# Mutational analysis of a nanobody designed against a TIGR03792 family protein

The target is a TIGR03792 family protein from Eubacteriales, possibly a single domain of it.

Target sequence: MELKHINKLEKPIAVEEIRVMVSPDWVDRWVELDDEVWTSRLKVSEGFLGKEIWISRDVPGEINVVIYWADYDIWQSHDKSGWCIELDQQMEQRMEGHLLSMEFKFKKNQNFKCYEMSNL

Starting nanobody (VHH) sequence: QVQLVESGGGLVQAGGSLRLSCGASGTIDAVYIMGWYRQASGKQRELVASITIGGTTIYADSVKGRFTISRDNAKNTVYLQMNSLKPEDTAVYYCKALIRQGRIRRFYWGQGTQVTVSS

This is the structural model for those sequences.
């Protein structure tokens, strides 16, 4: 089968989705702190491909974070090493009680055949 | 289905010591972070100390050198040893934990325990 526009991804990726709840008036502060604490460390981490932050217009205080990893096992090795929990601790301190919850949703890309296209 | 229970609060003279405990029970896959907040009358709740499952600690500047946080991972229990207590340490102390239940990591709060330091 020949595809004219979309491309098959030859290497599986993993997508980490996190629904974060913060006090509504702390959303902008959370974004600043997340950049300083998390993004600065993630961008030099093995297997990190990219990150998006989606701020809900419908639910005050809801933030959805999407992180792209080259491989599920590489991502899990970071989690098992403990540094991610230490960054969670720093965020808790800096958010002064306004970080309420995080719900992790992820997809193992080994269970999917994937295609992509980008106008970038 | 998660409960945090504090104990060890009370009345103590300035310069004295107290030890707070907080146990987590219920449906728990892991307790990633445990810690203590305090709220004095008319003030905002502030972080006192926290400790990760791996043992990394954070302290508020106002308690450094006087308070020690520790945890027993087997019992899902956190302790706060409070030495050289001052009247300004008077507050309600709340246990807080980041607990994993499946895919969710959520912060849970205890009900609080009063600590009163008399001069």
């Amino acid at each position: 089968m020949e595809l004219k526009h979309i491309n098959k991804l030859e290497k599986p990726i993993a997508v980490e989705e996190i629904r974060v709840m913060v006090s509504p008036d702390w959303v902008d502060r959370w974004v600043e702190l997340d950049d300083e604490v998390w993004t600065s460390r993630l961008k030099v981490s093995e297997g990190f491909l990219g990150k998006e932050i989606w701020i809900s217009r419908d639910v005050p205080g809801e933030i959805n974070v999407v992180i792209y990893w080259a491989d599920y096992d590489i991502w899990q090795s970071h989690d098992k090493s403990g540094w991610c929990i230490e960054l969670d601790q720093q965020m808790e301190q800096r958010m002064e009680g306004h970080l309420l919850s995080m719900e992790f949703k992820f997809k193992k890309n080994q269970n999917f055949k994937c295609y992509e296209m980008s106008n970038l | 289905q998660v409960q945090l229970v504090e104990s060890g609060g009370g009345l103590v003279q300035a310069g004295g010591s107290l030890r707070l405990s907080c146990g987590a029970s219920g449906t728990i896959d892991a307790v990633y972070i445990m810690g203590w907040y305090r709220q004095a009358s008319g003030k905002q709740r502030e972080l006192v100390a926290s400790i990760t499952i791996g043992g990394t600690t954070i302290y508020a500047d106002s308690v450094k050198g006087r308070f020690t946080i520790s945890r027993d991972n087997a019992k899902n229990t956190v302790y706060l040893q409070m030495n050289s207590l001052k009247p300004e340490d008077t507050a309600v102390y709340y246990c807080k934990a980041l607990i994993r239940q499946g895919r969710i990591r959520r912060f849970y709060w205890g009900q609080g325990t009063q600590v009163t330091v008399s001069s």

The target site comprises a helical stretch from I85 to Q93, loop residues E96 and G97, and a strand from L99 to F104. Numbering is sequential along each chain and follows no antibody scheme. All structures and binding effects are computed estimates, not measurements. Each mutant is compared with the parent sequence, the best design up to that point.

## 1. T56W, T57I, I58M

When introduced into CDR2, T56W, T57I and I58M are predicted to impair binding. In the parent, binder T56 hydrogen-bonds to target E86 and Q89, and binder I58 rests against target Q89 and Q93. The mutant has no reliable pose, leaving the cause unresolved.

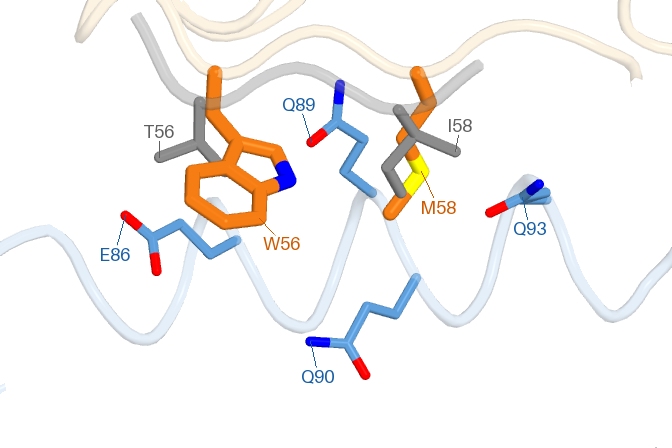
I58M and T56W near target E86, Q89 and Q93, with old side chains gray, new ones orange and target residues blue. These views use one predicted model apiece and draw its polar contacts as dashes; some don't hold up in repeat predictions, and the text doesn't count them.

## 2. Y32F, I33E

The CDR1 mutations Y32F and I33E are examined here: predicted binding worsens sharply. Both original residues contact target I85, and binder I33 also meets target D88 and Q89. The mutant's placement is uncertain, but a glutamate beside target D88 could cause repulsion.

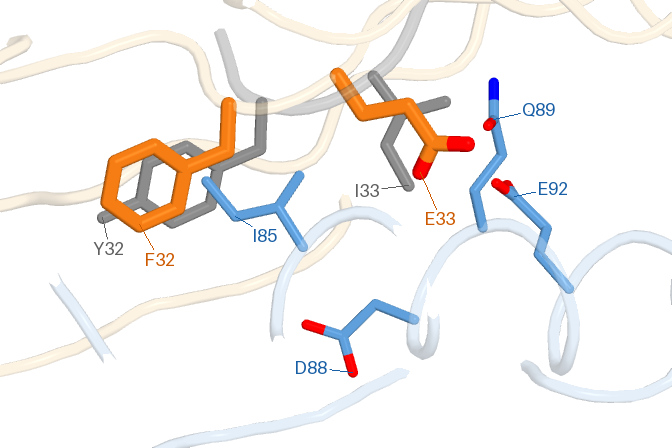
I33E and Y32F near target I85, D88 and Q89.

## 3. S50K, I51L, R103T

For S50K, I51L and R103T, the computed verdict is much worse binding. Binder S50 originally hydrogen-bonds to target Q89, whereas binder I51 and R103 only graze the target. Lysine may disrupt that bonding, although no dependable pose supports this inference.

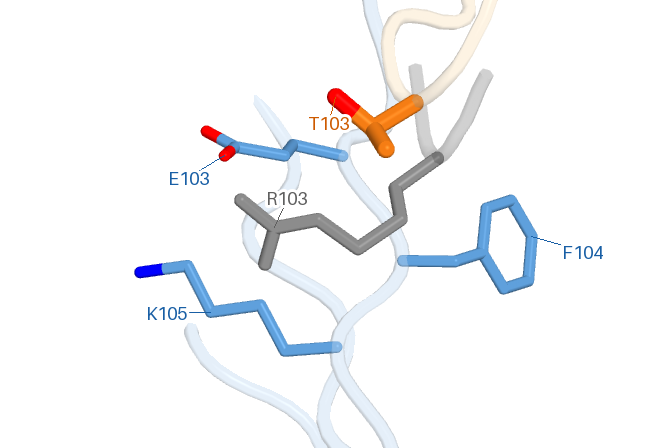
R103T, overlaid on the parent pose, near target E103, F104 and K105.

## 4. R105N

When introduced into CDR3, R105N has essentially no predicted effect on binding. Salt bridges to target D79 and D88 give way to a backbone hydrogen bond with target F104, plausibly an even exchange. The parent sequence is retained.

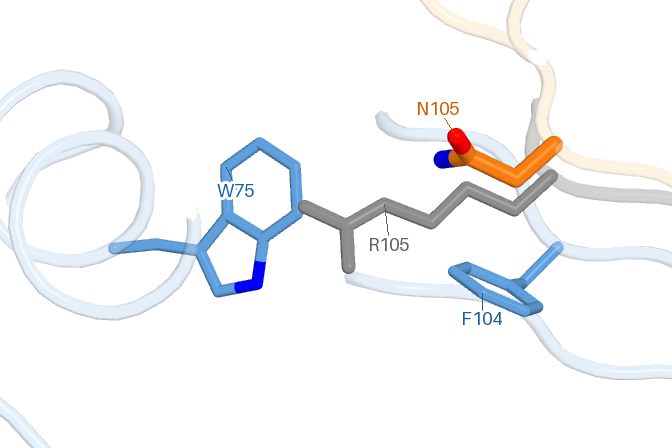
R105N near target W75 and F104, with the parent overlaid on the new pose.

## 5. S50N, T52Y, K96W

The combination S50N, T52Y and K96W is examined here: modelled binding worsens greatly. In the parent, binder S50 and T52 sit against target Q89, and binder K96 forms a salt bridge with target E92. Bulkier residues may crowd the helix, but the mutant cannot be placed reliably.

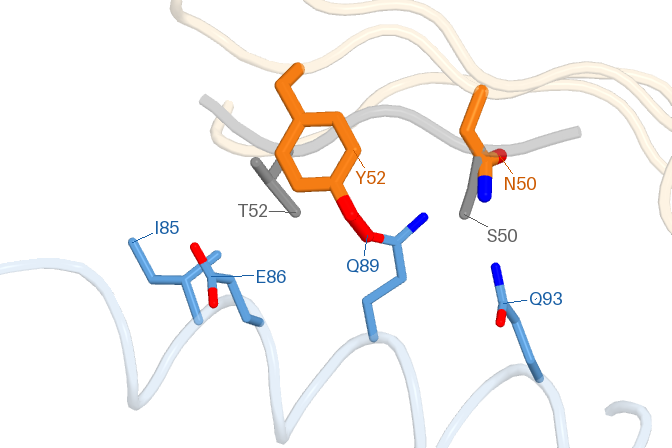
T52Y and S50N near target I85, E86 and Q89.

## 6. I33G, S50E, T56R

For I33G, S50E and T56R, the predicted verdict is much weaker binding. The original residues all contact target Q89. Glycine removes a hydrophobic side chain while the other mutations replace small hydroxyl residues with long charged ones; without a trustworthy pose, any could be responsible.

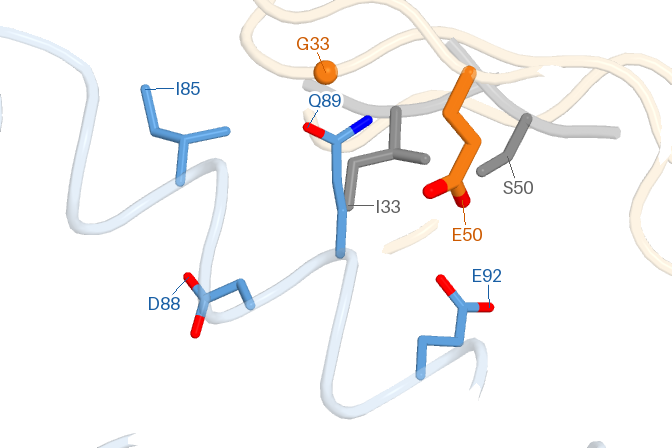
I33G and S50E near target I85, D88 and Q89.

## 7. Y32F, T56Y, R106H

When introduced together, Y32F, T56Y and R106H are predicted to impair binding severely. In the parent, binder Y32 touches target I85 and binder R106 has no stable partner. Tyrosine may fit poorly where binder T56 bonds to target E86, though the new arrangement is undetermined.

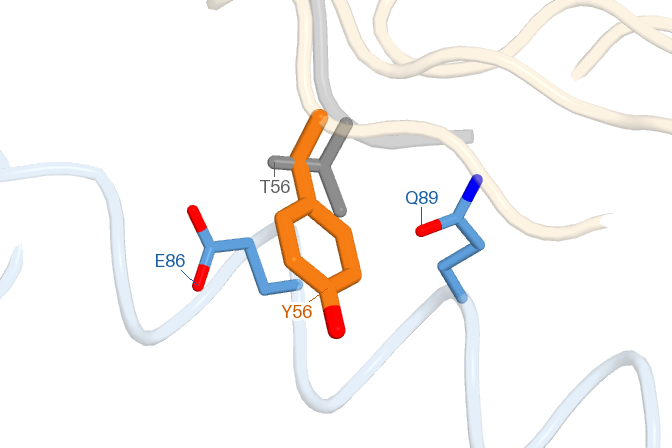
T56Y near target E86 and Q89.

## 8. I51Q, R103N

The pair I51Q and R103N is examined here: predicted binding improves. Binder position 51 remains marginal to target Q89. Binder R103 only skims the target, whereas N103 hydrogen-bonds to target Y72 and pairs its backbone with target F106. This suggests better strand pairing, although neither mutation is tested alone. Both are carried forward.

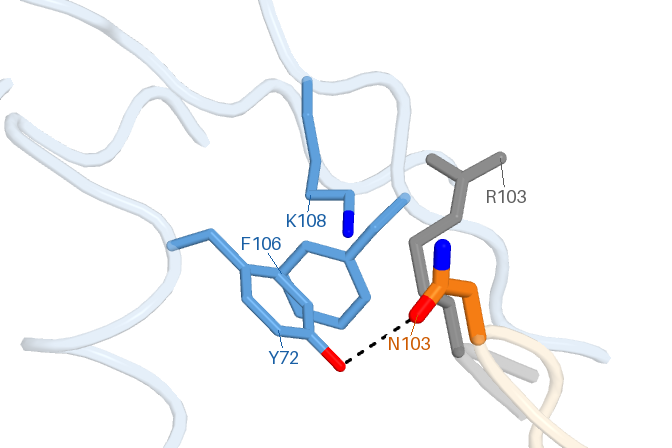
R103N near target Y72, F106 and K108, with the parent overlaid on the new pose.

## 9. T52A

For T52A, the computed verdict is much worse binding. Binder T52 lies against target I85 and Q89 and, in this parent, hydrogen-bonds to target E86. Alanine scarcely reaches the helix, and binder T56 also loses its packing against target E86. Threonine's size and hydroxyl probably both matter.

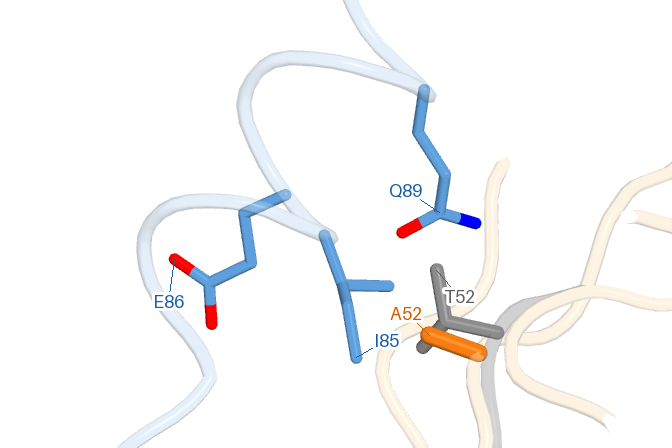
T52A near target I85, E86 and Q89.

## 10. I58T, F107M

When introduced into the binder, I58T and F107M impair predicted binding. Binder T58 still meets target Q89 and Q93, while binder M107 keeps its strand contacts but loses target E92. Binder K96 also loses a hydrogen bond to the target L99 backbone. Reduced nonpolar surface at either mutated position may contribute.

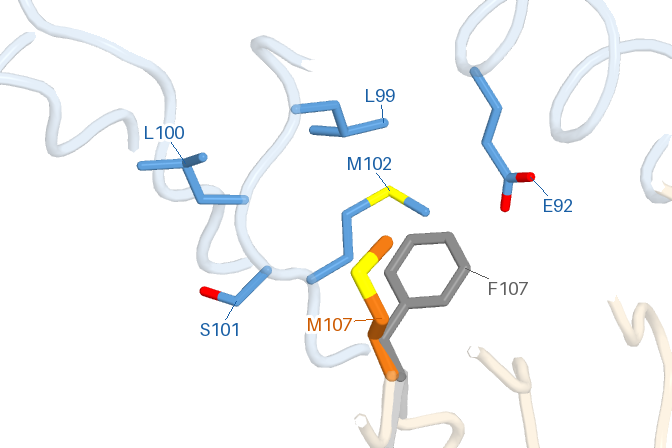
F107M near target E92, L99 and M102.

## 11. R105N, R106E

The adjacent mutations R105N and R106E are examined here: modelled binding worsens. Binder position 105 loses salt bridges to target E16 and D79 and its backbone bond to target F104. Binder position 106 loses its salt bridge to target E103, which glutamate would be expected to repel.

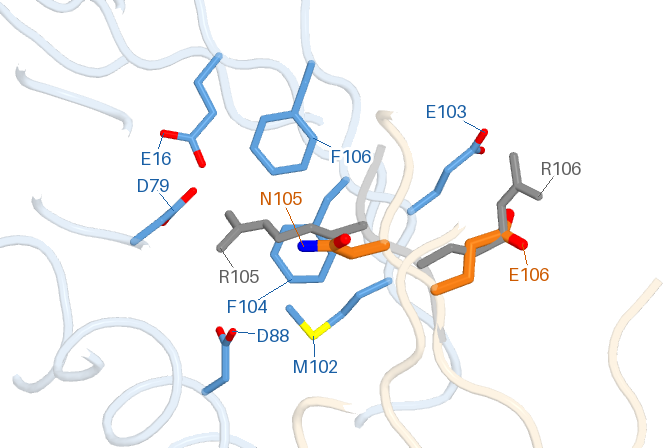
R105N and R106E near target E16, D79, E103 and F104.

## 12. R105N

For R105N alone in the current parent, the predicted verdict is improved binding. The salt bridges are lost and the pose shifts: the backbone partner of binder position 105 moves from target F104 to M102, and binder N103 now pairs with target F104. This new register may depend on binder N103, which mutant 4 lacks. The comparison also implicates R106E in the decline of mutant 11. R105N is carried forward.

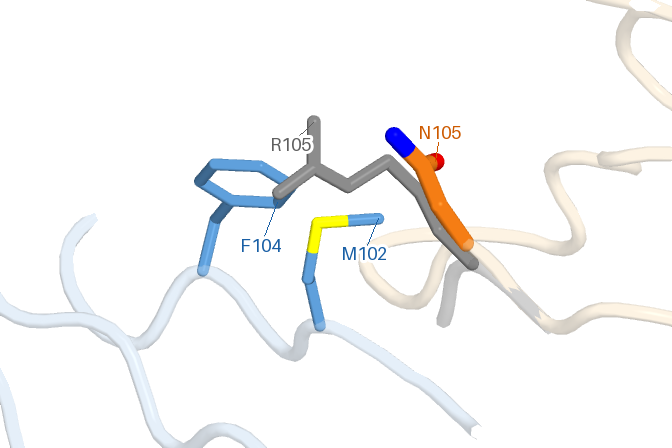
R105N near target M102 and F104, with the parent overlaid on the new pose.

## 13. Y32L, Q51I, K96S

When introduced together, Y32L, Q51I and K96S are predicted to improve binding. Binder L32 preserves contact with target I85, and the restored binder I51 stays peripheral. K96S removes the salt bridge to target E92, while binder W109 gains contact with target G97. Serine may allow a closer approach, but its contribution is not isolated. All three mutations enter the parent sequence.

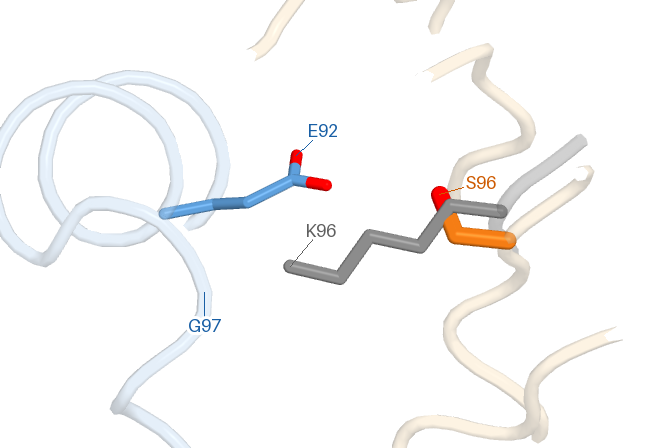
K96S near target E92 and G97.

## 14. I51L, I58A, L98R

The set I51L, I58A and L98R is examined here: computed binding worsens markedly. Binder R98 trades contact with target M102 for salt bridges to target D88 and E92. Binder A58 hardly reaches target Q89 and Q93, and binder Y37 and F107 lose hydrogen bonds to target E92 and L100, respectively. The new charge pairs apparently cannot offset these losses.

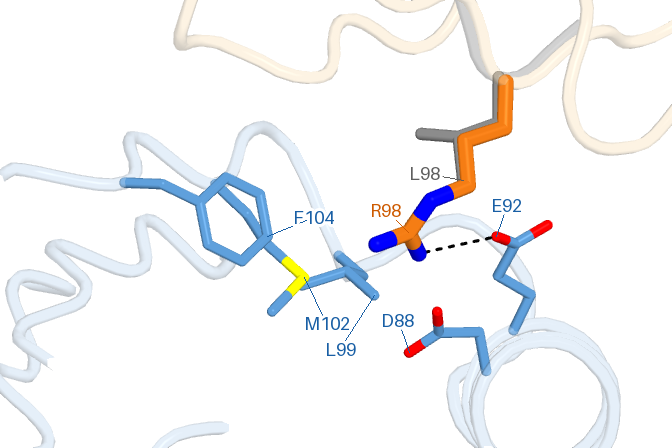
L98R near target D88, E92 and M102.

## 15. N105V

For N105V, the predicted verdict is weaker binding. Valine keeps both the backbone bond to target M102 and the contact with target F104. Binder F107 loses its packing against target L100, but the contacts otherwise leave the preference for asparagine unexplained.

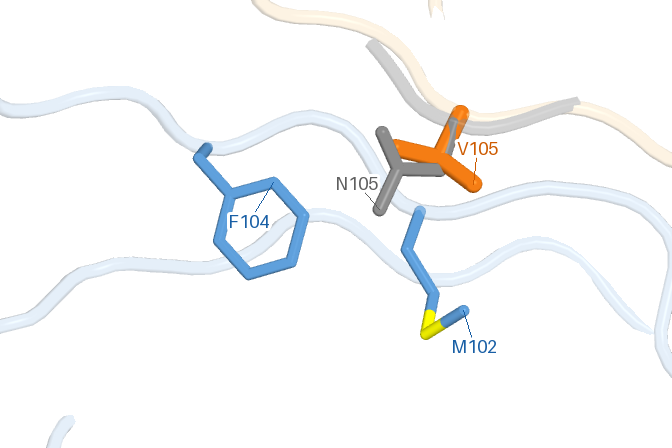
N105V near target M102 and F104.

## 16. S96K, N103R, N105R

When introduced together, the reversions S96K, N103R and N105R strongly impair predicted binding. Salt bridges to target E92 and D79 return, but backbone bonds to target F104 and M102 disappear, as does the contact of binder W109 with target G97. Strand pairing seems worth more here than these charge pairs.

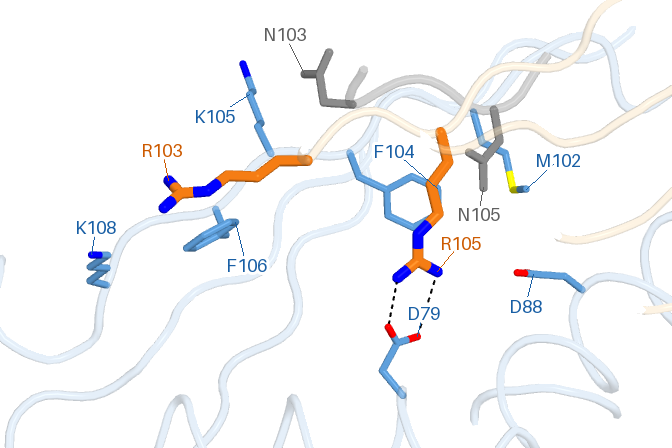
N105R and N103R near target D79, M102, F104 and F106.

## 17. T52L, T56H, F107M

The mutations T52L, T56H and F107M are examined here: expected binding falls steeply. The parent's threonines fit against the target helix, and binder F107 spans target E92, L99 and L100. No credible pose emerges, so the loss cannot be assigned to either region.

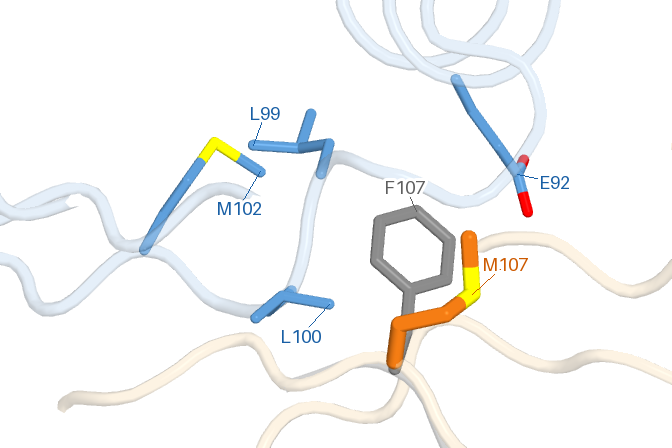
F107M near target E92, L99 and L100.

## 18. I58L, L98I

For I58L and L98I, the modelled verdict is much worse binding. Binder L58 retains target Q89 and Q93, but binder position 98 switches from target M102 to E92. Binder Y37 loses its hydrogen bond to target E92, and binder R106 its contact with target S101. Both mutations exchange isomers, suggesting that branching matters at one or both positions.

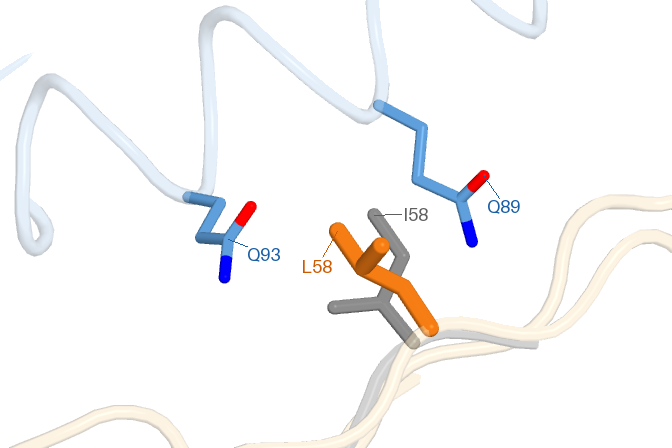
I58L near target Q89 and Q93.

## 19. F107L

When introduced alone, F107L leaves predicted binding about the same. Leucine keeps the backbone bond to target L100 and exchanges contacts with target E92 and L99 for G97. Binder Y37 loses its bond to target E92 but meets target E96. These changes appear to balance, and the parent sequence is retained.

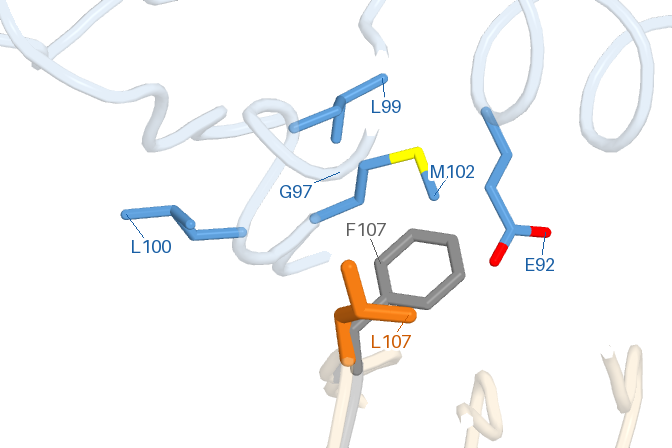
F107L near target E92, G97, L99 and L100.

## Final design and target preferences

The best design is mutant 13, which differs from the start by Y32L, K96S, R103N and R105N. It is predicted to bind far better, with a confidently modelled interface.

Final sequence: QVQLVESGGGLVQAGGSLRLSCGASGTIDAVLIMGWYRQASGKQRELVASITIGGTTIYADSVKGRFTISRDNAKNTVYLQMNSLKPEDTAVYYCSALIRQGNINRFYWGQGTQVTVSS

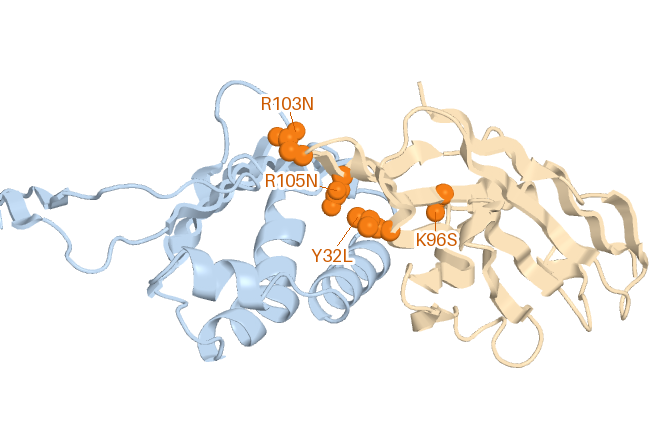
The final complex, with the target pale blue, the binder pale orange and side chains that differ from the start as orange spheres.

Along the target helix, the predictions favor hydrophobic binder residues L32, I33, L47 and I58, which together cover target I85, D88, Q89 and Q93. They also favor small hydroxyl residues at binder positions 50, 52 and 56, around target E86 and Q89, although only T52 is tested alone. In the binder framework, Y37 hydrogen-bonds to target E92 and W109 meets target G97, with serine at binder position 96 compatible with this fit.

Along the target strand, the predictions favor backbone pairing of binder N103, N105 and F107 with target F104, M102 and L100, supported by binder L98 against target M102. Binder position 107 accepts leucine, whereas position 105 prefers asparagine to valine. The predictions argue against alanine at binder position 52 and glutamate at 106 and, less certainly, against bulky or charged replacements facing the helix or reshaped side chains at binder positions 58 and 98. Although the site is acidic, they favor close fit and backbone hydrogen bonds over additional salt bridges.